# Redesigning a minibinder against a YdhG-like protein

The target is a YdhG-like domain-containing protein from Gammaproteobacteria.

Target sequence: MQSDIENKFDAYPADARQRLYEIRRLIFEMADELKLGVITEELKWGEASYCSKIGSPIRLDWKEKHPNQVSLFVHCQTQLMETYKELYADRLAFVGKREIQLPLSAPMPLTELRSCIAMALQYHQLKHLPLLGA

Starting binder: GAAFGRRLSPEMRRELARIMVELDRAMAGKASPEARERVRRYFVELFRAGSLDDFVEIGEMIVDTVREEGLPAIAEHWERELERLVEEIRRSQ

A model of the two together, with the target as the first chain:
């Protein structure tokens, strides 16, 4: 039986679905590399949400109104978005306090995404450090 | 965008108001006055949210405030109610 998240992603257009699964794989790869244990994967507020025991949630989605991109969301009350903007303003697209926009027409920015994902997955270990240890 | 909260149907606005009143009642005598006031201010922002993403963000802040007050069952219940309203809004757009 497919999970609710698999059902949701599989209903999206193929290019968006493929990109969302690529980012999901990257989240699990980073969690394994960082030895963070189990990632809780569940739908929260209609978005696929991923969180480690010591992290802040990462969420992924695609929206029909913006068909040519996917989004990675972080919690607005953390230092994550302000840190990302300080480090990557000229390399990633940010909207508001929680959203990184990832155009489907561009290659996945692996270096920047690995960094952003690692910070979120370890957030409570890093939150006392300047730029979250970057 | 603009006036997102003003575009909610009368039924959705009534439901949001009900959630606000019932959550405040559930917090009474259990949460600090400061947390109750913060939740009330967040509901004002919910009624005026400019987008569905803003609505979700503010809704999460409400739920986090309740959870931080040591009221996880209340937080879980009202998270589900707000999530249900978000789904109704999403379907109406």
């Amino acid at each position: 039986m497919q999970s609710d998240i698999e059902n949701k992603f599989d209903a999206y257009p193929a290019d968006a679905r493929q990109r969302l699964y690529e980012i999901r794989r990257l989240i699990f790869e980073m969690a394994d590399e960082l030895k963070l244990g189990v990632i809780t994967e569940e739908l929260k507020w209609g978005e696929a949400s991923y969180c480690s025991k010591i992290g802040s949630p990462i969420r992924l989605d695609w929206k029909e109104k913006h068909p040519n991109q996917v989004s990675l969301f972080v919690h607005c009350q953390t230092q994550l978005m302000e840190t990302y903007k300080e480090l990557y303003a000229d390399r990633l697209a940010f909207v508001g306090k929680r959203e990184i926009q990832l155009p489907l027409s561009a290659p996945m920015p692996l270096t920047e995404l690995r960094s952003c994902i690692a910070m979120a997955l370890q957030y409570h270990q890093l939150k006392h450090l300047p730029l979250l240890g970057a | 965008g603009a006036a997102f909260g003003r575009r909610l149907s009368p039924e959705m606005r009534r439901e949001l108001a009900r959630i606000m009143v019932e959550l405040d009642r559930a917090m009474a005598g259990k949460a600090s006055p400061e947390a109750r006031e913060r939740v009330r201010r967040y509901f004002v922002e919910l009624f005026r949210a400019g987008s569905l993403d803003d609505f979700v963000e503010i809704g999460e802040m409400i739920v986090d405030t309740v959870r931080e007050e040591g009221l996880p069952a209340i937080a879980e219940h009202w998270e589900r109610e707000l999530e249900r309203l978000v789904e109704e809004i999403r379907r109406s757009q």

Every structure and every effect on binding here is a computed, presumably reasonable guess, and none has been measured.

## E60R, E79K, L82H and E83D

We begin with E60R in the binder's helix 3 and E79K, L82H and E83D in helix 4. The predicted effect is negative. Neither version can be placed reliably on the target, so contacts offer no explanation. The starting binder remains our working design.

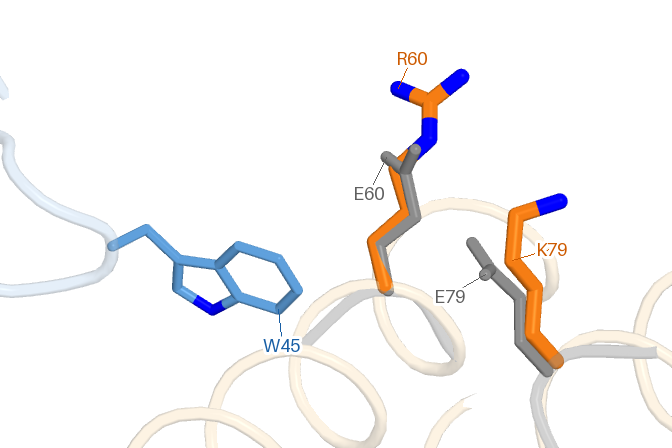
E60R and E79K near target W45, with the old binder overlaid on the new pose, old side chains gray, new ones orange and target residues blue. Only one of the repeated predictions is pictured each time, with dashes for its possible hydrogen bonds; the text counts only contacts that most of the models share.

## E57R, G59A, D64F and V86W

Next come E57R, G59A, D64F and V86W, and their predicted effect is positive. A defined interface now appears. The binder's A59 and W86 lie against target W45, F64 meets target H75 and Q77, and R57 has no consistent partner. A methyl group and an indole ring plausibly give the target's tryptophan a nonpolar surface to settle on, although we cannot credit any single replacement. We carry all four forward.

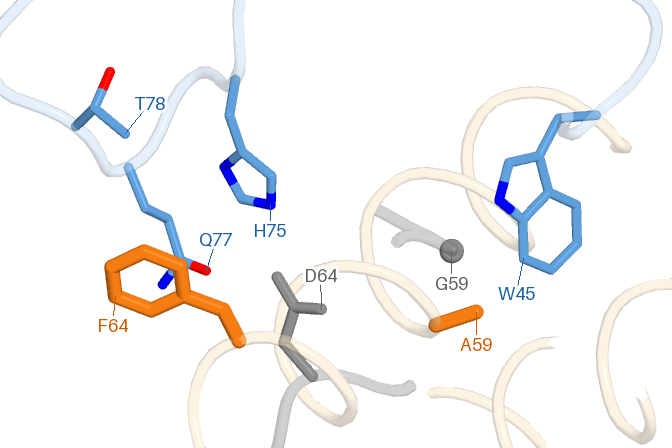
D64F and G59A, with target W45, H75, Q77 and T78.

## M61N, E79N, L82V and W86V

For M61N, E79N, L82V and W86V together, the predicted effect is strongly negative. In the working design, M61 rests on target Q77 and E79 forms a salt bridge with target K44, while W86 covers target W45 and L82 just grazes it. The mutant has no reliable placement, perhaps because it gives up both a charge pair and nonpolar surface.

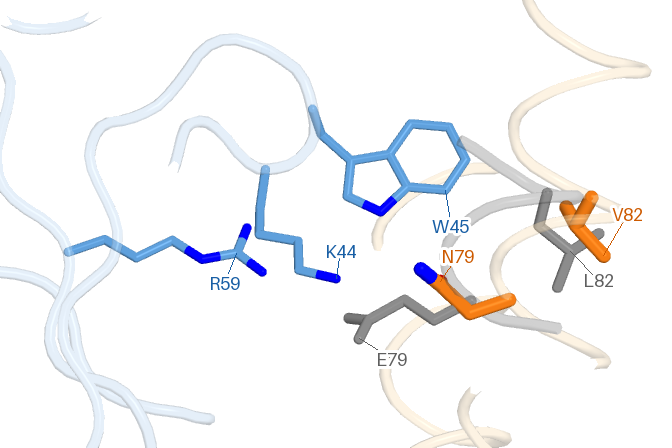
E79N and L82V beside target K44, W45 and R59.

## E60M and E68Y

Exchanging two glutamates, with E60M and E68Y, has a strongly negative predicted effect. Binder E60 normally lies against target W45 and pairs with target R59, while binder E68 pairs with target K127. Neither methionine nor tyrosine can form those salt bridges, which may be why the complex becomes uncertain.

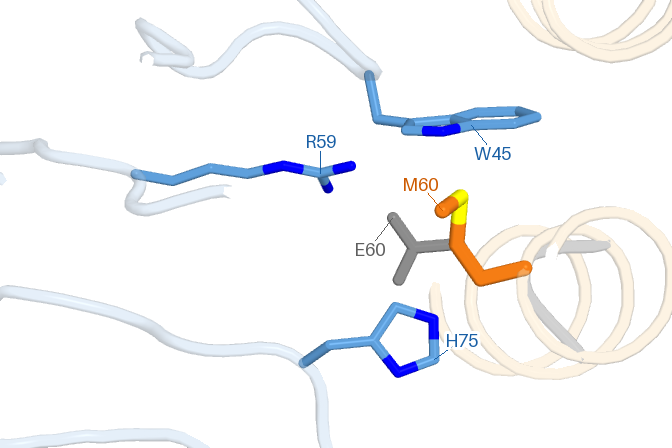
E60M overlaid on the working design's pose, with target W45, R59 and H75.

## G1S and M12Q

Now take G1S, at the binder's N terminus, and M12Q, in helix 1. The predicted effect is essentially neutral. That fits the structure, since neither position holds a contact with the target before or after. We keep neither replacement.

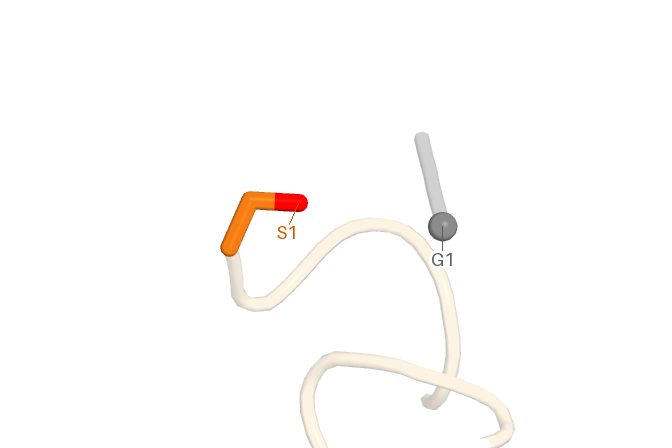
G1S, with the old binder overlaid on the new pose and no target residue near enough to draw.

## F55S, A59Q, E79R and R80A

This mutant combines F55S, A59Q, E79R and R80A, with a strongly negative predicted effect. The binder's F55 and A59, both against target W45, turn polar, and E79R puts a positive charge where an acid paired with target K44. R80A removes a like charge near that lysine, but also a salt bridge to target E42. Any of these could contribute to the loss of a defined complex.

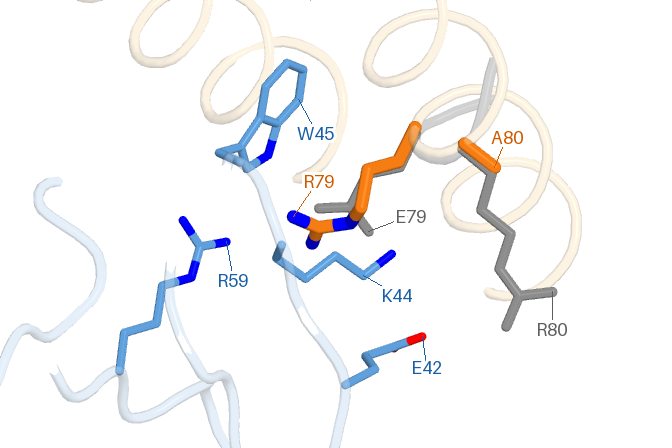
E79R and R80A overlaid on the working design's pose, with target E42, K44, W45 and R59.

## V56M and F64D

With V56M and F64D, the predicted effect is about neutral. Binder M56 keeps the contact with target W45 and also reaches target R98. D64 still touches target Q77 and now hydrogen-bonds to target H75, while the salt bridge from binder E68 to target K127 disappears. Gains and losses may cancel, and a ring at position 64 seems dispensable in this combination. The working design retains V56 and F64.

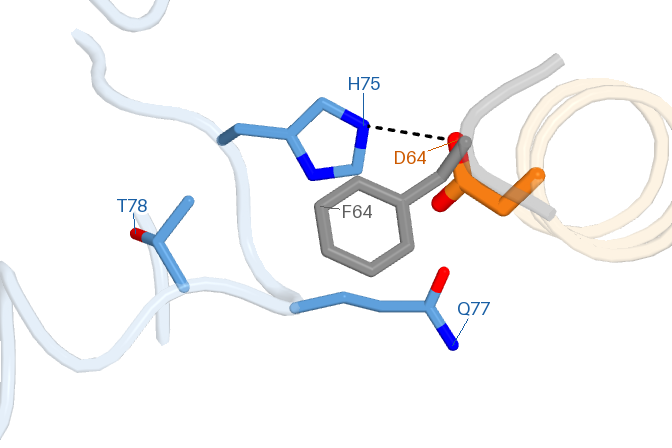
F64D next to target H75, Q77 and T78.

## M61N, F64I, L82V and E83Q

The predicted effect of M61N, F64I, L82V and E83Q is negative. The first two alter the binder's cover over target Q77 and, for F64, target H75. The others sit by target W45, which L82 brushes and whose backbone E83 hydrogen-bonds. Smaller side chains and a neutralized acid may loosen both patches, but the mutant's placement is too uncertain to tell.

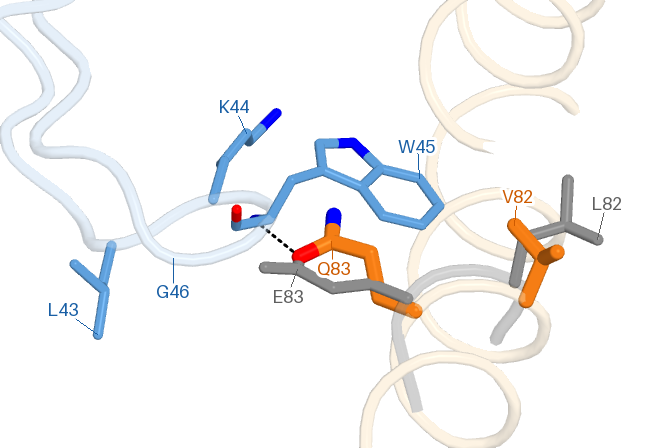
E83Q and L82V alongside target L43, K44, W45 and G46.

## E11A and V56A

Here we have two alanine replacements, E11A and V56A, and the predicted effect is strongly positive. Binder position 11 has no lasting target contact either way, and A56 touches target W45 as valine did.

The smaller side chain may let helix 3 settle closer, though methionine was tolerated here alongside F64D, so size cannot be the whole story. The other changes even bring like charges together: binder D53 approaches target E47, and binder R57 approaches target R59 and R98. The contacts do not explain so large a gain. Both alanines enter the working design.

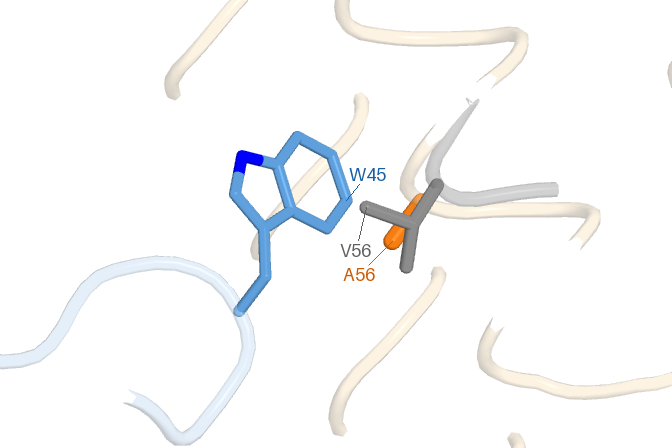
V56A against target W45.

## R57F, A59G, E79I and E83D

R57F, A59G, E79I and E83D give a strongly negative predicted effect, and the binder's position becomes unclear. Removing R57 should ease repulsion from target R59 and R98, but the likely costs are greater. Glycine takes a methyl group away from target W45, and isoleucine cannot pair with target K44. Aspartate may be too short to bridge that lysine and the tryptophan's backbone as E83 does.

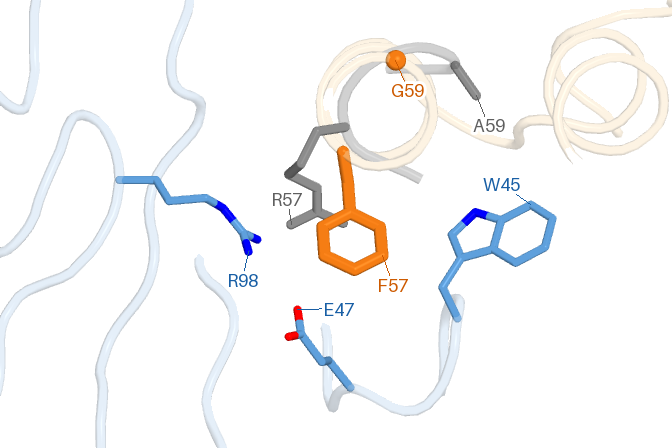
R57F and A59G, with target W45, E47 and R98.

## E60I, M61Q, F64A and E79R

What about E60I, M61Q, F64A and E79R? Their predicted effect is strongly negative. Binder E60 hydrogen-bonds to target W45 and pairs with target R59, and isoleucine can do neither. M61Q and F64A change the nonpolar cover over target Q77, and E79R reverses the charge facing target K44. Together, these changes probably account for the absence of a dependable complex.

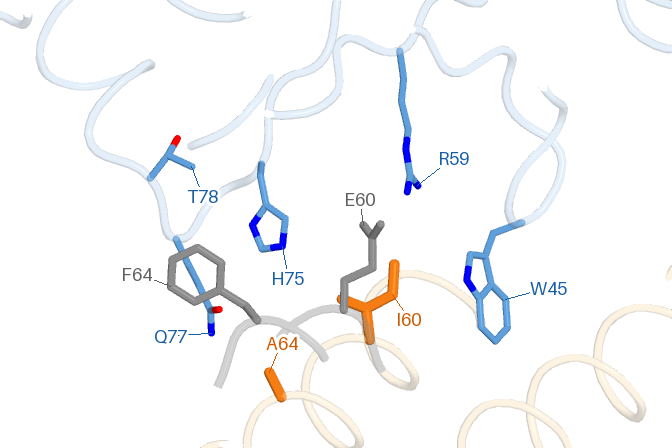
E60I and F64A among target W45, R59, H75, Q77 and T78.

## R57G and E79H

For the pair R57G and E79H, the predicted effect is strongly negative, and no clear binding mode remains. Despite its charge, binder R57 lies against target R98. Glycine gives up that contact and tends to destabilize helices. Histidine, mostly uncharged, is probably a poor substitute for the glutamate opposite target K44.

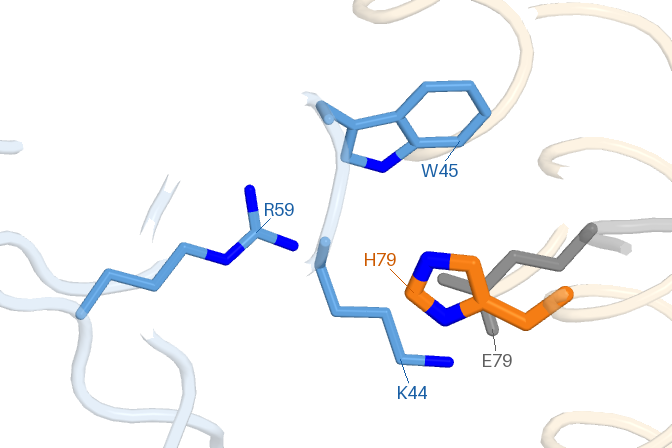
E79H near target K44, W45 and R59.

## F55A and R57Y

Moving to F55A and R57Y, we find a strongly negative predicted effect. Binder Y57 preserves the contact with target R98, but A55 no longer reaches target W45, although binder L82 now leans on that tryptophan. Losing the phenylalanine ring is the likelier cause, but this mutant does not separate the two replacements.

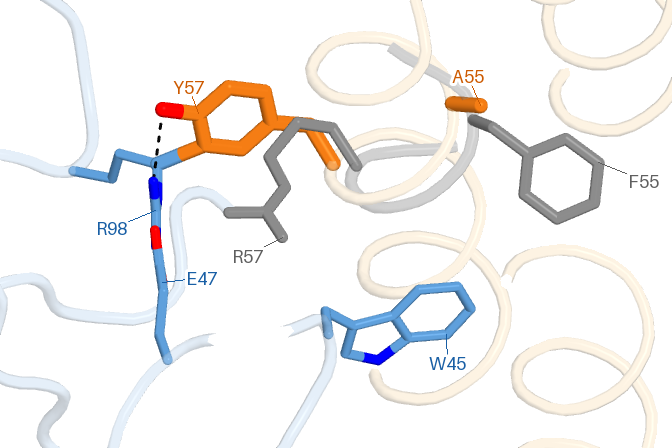
R57Y and F55A beside target W45, E47 and R98.

## Y42F, F55Y, E79Q and E83R

The combination Y42F, F55Y, E79Q and E83R has a strongly negative predicted effect and leaves the interface unresolved. Y42F removes the hydroxyl available to hydrogen-bond with target Q77, and F55Y adds one near target W45. Meanwhile, target K44 loses both acidic partners, one neutralized and the other reversed, which seems an especially poor match for a lysine.

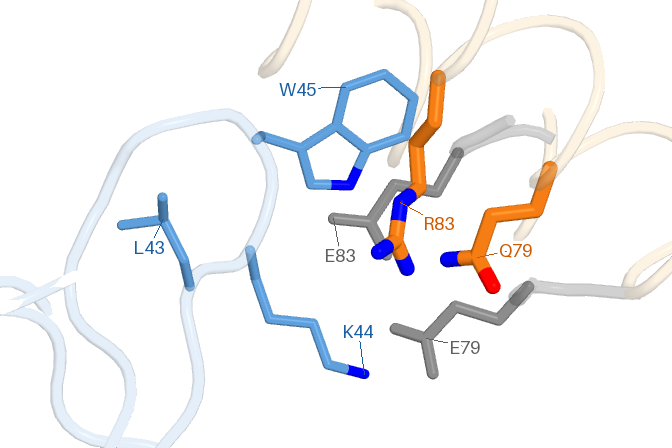
E83R and E79Q, with target L43, K44 and W45.

## M61E and W86V

When M61E accompanies W86V, the predicted effect is strongly negative. Binder E61 gains a hydrogen bond to target Q77, but V86 touches only target W45, where tryptophan also reached target G46. The packing around target W45 shifts as the binder's V63 and L82 move in and F55 and A56 lose touch. Binder E83 also stops lying against target K44. The large ring may help hold the interface in register, and one new hydrogen bond apparently cannot compensate.

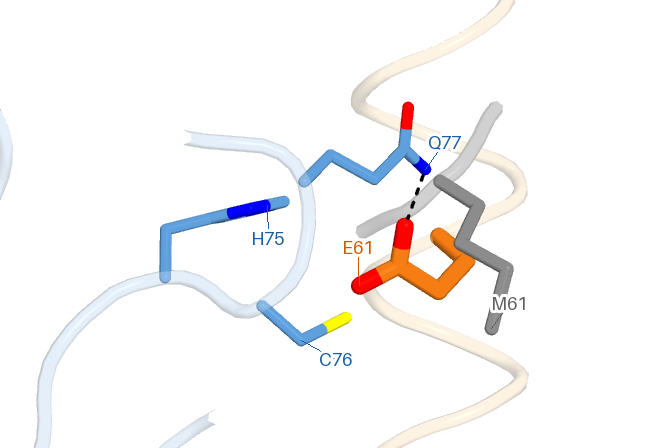
M61E facing target H75, C76 and Q77.

## A56L and F64Y

A56L and F64Y enlarge two side chains in helix 3, and the predicted effect is strongly negative. Binder A56 sat against target W45, and F64 against target H75 and Q77, but the mutant cannot be positioned with confidence. Branched leucine may fit less easily than flexible methionine did, or the added hydroxyl may be at fault.

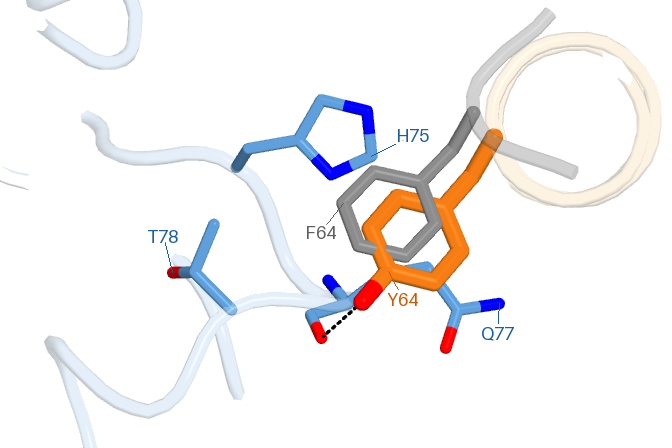
F64Y alongside target H75, Q77 and T78.

## G1S and Y42R

G1S returns, now with Y42R in helix 2, and the predicted effect is positive. Binder Y42 had hydrogen-bonded to target Q77, whereas neither R42 nor S1 holds a target contact. Binder M61, however, now reaches target C76. Because G1S made little difference alongside M12Q, Y42R is the likelier contributor, perhaps by making room for the methionine. We keep both.

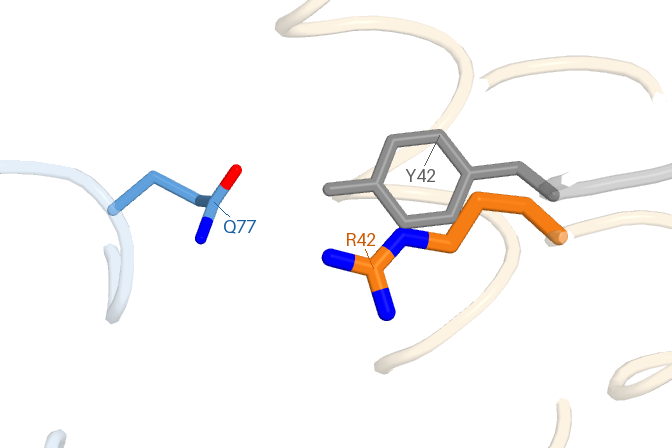
Y42R, shown with target Q77.

## What this target wants from a binder

That last mutant is the best design overall. It carries G1S, E11A, Y42R, V56A, E57R, G59A, D64F and V86W. Relative to the start, the predicted effect is strongly positive, and the interface is modelled with confidence.

Final binder: SAAFGRRLSPAMRRELARIMVELDRAMAGKASPEARERVRRRFVELFRAGSLDDFARIAEMIVFTVREEGLPAIAEHWERELERLWEEIRRSQ

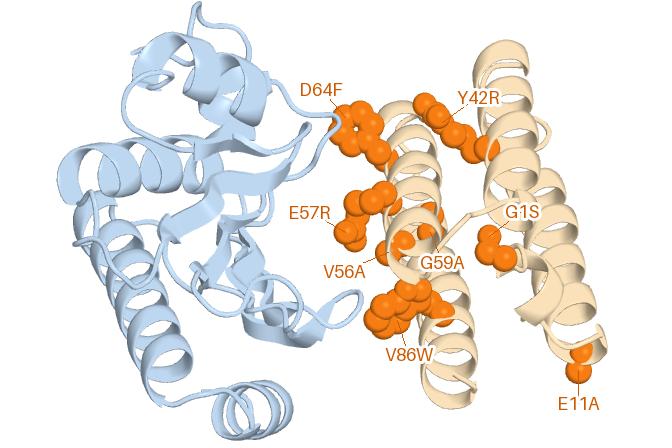
The whole final complex, with the target pale blue, the binder pale orange and side chains that differ from the start as orange spheres.

The predictions favor a binder that cradles target W45 between helices 3 and 4, using large aromatic side chains at F55 and W86 and small alanines at positions 56 and 59. They favor glutamates around that cradle: E60 for target R59, and E79 and E83 for target K44, with E83 also hydrogen-bonding to the backbone of target W45. The binder's M61 and F64 cover the target loop from H75 to Q77, although aspartate at 64 is tolerated alongside V56M.

The predictions disfavor neutralizing or reversing those glutamates, shrinking the rings at 55 and 86, and making position 61 polar. Nor does any mutant that removes binder R57 improve matters, despite the nearby target arginines. Since the replacements always come in groups, these patterns are firmer than the verdict on any single residue.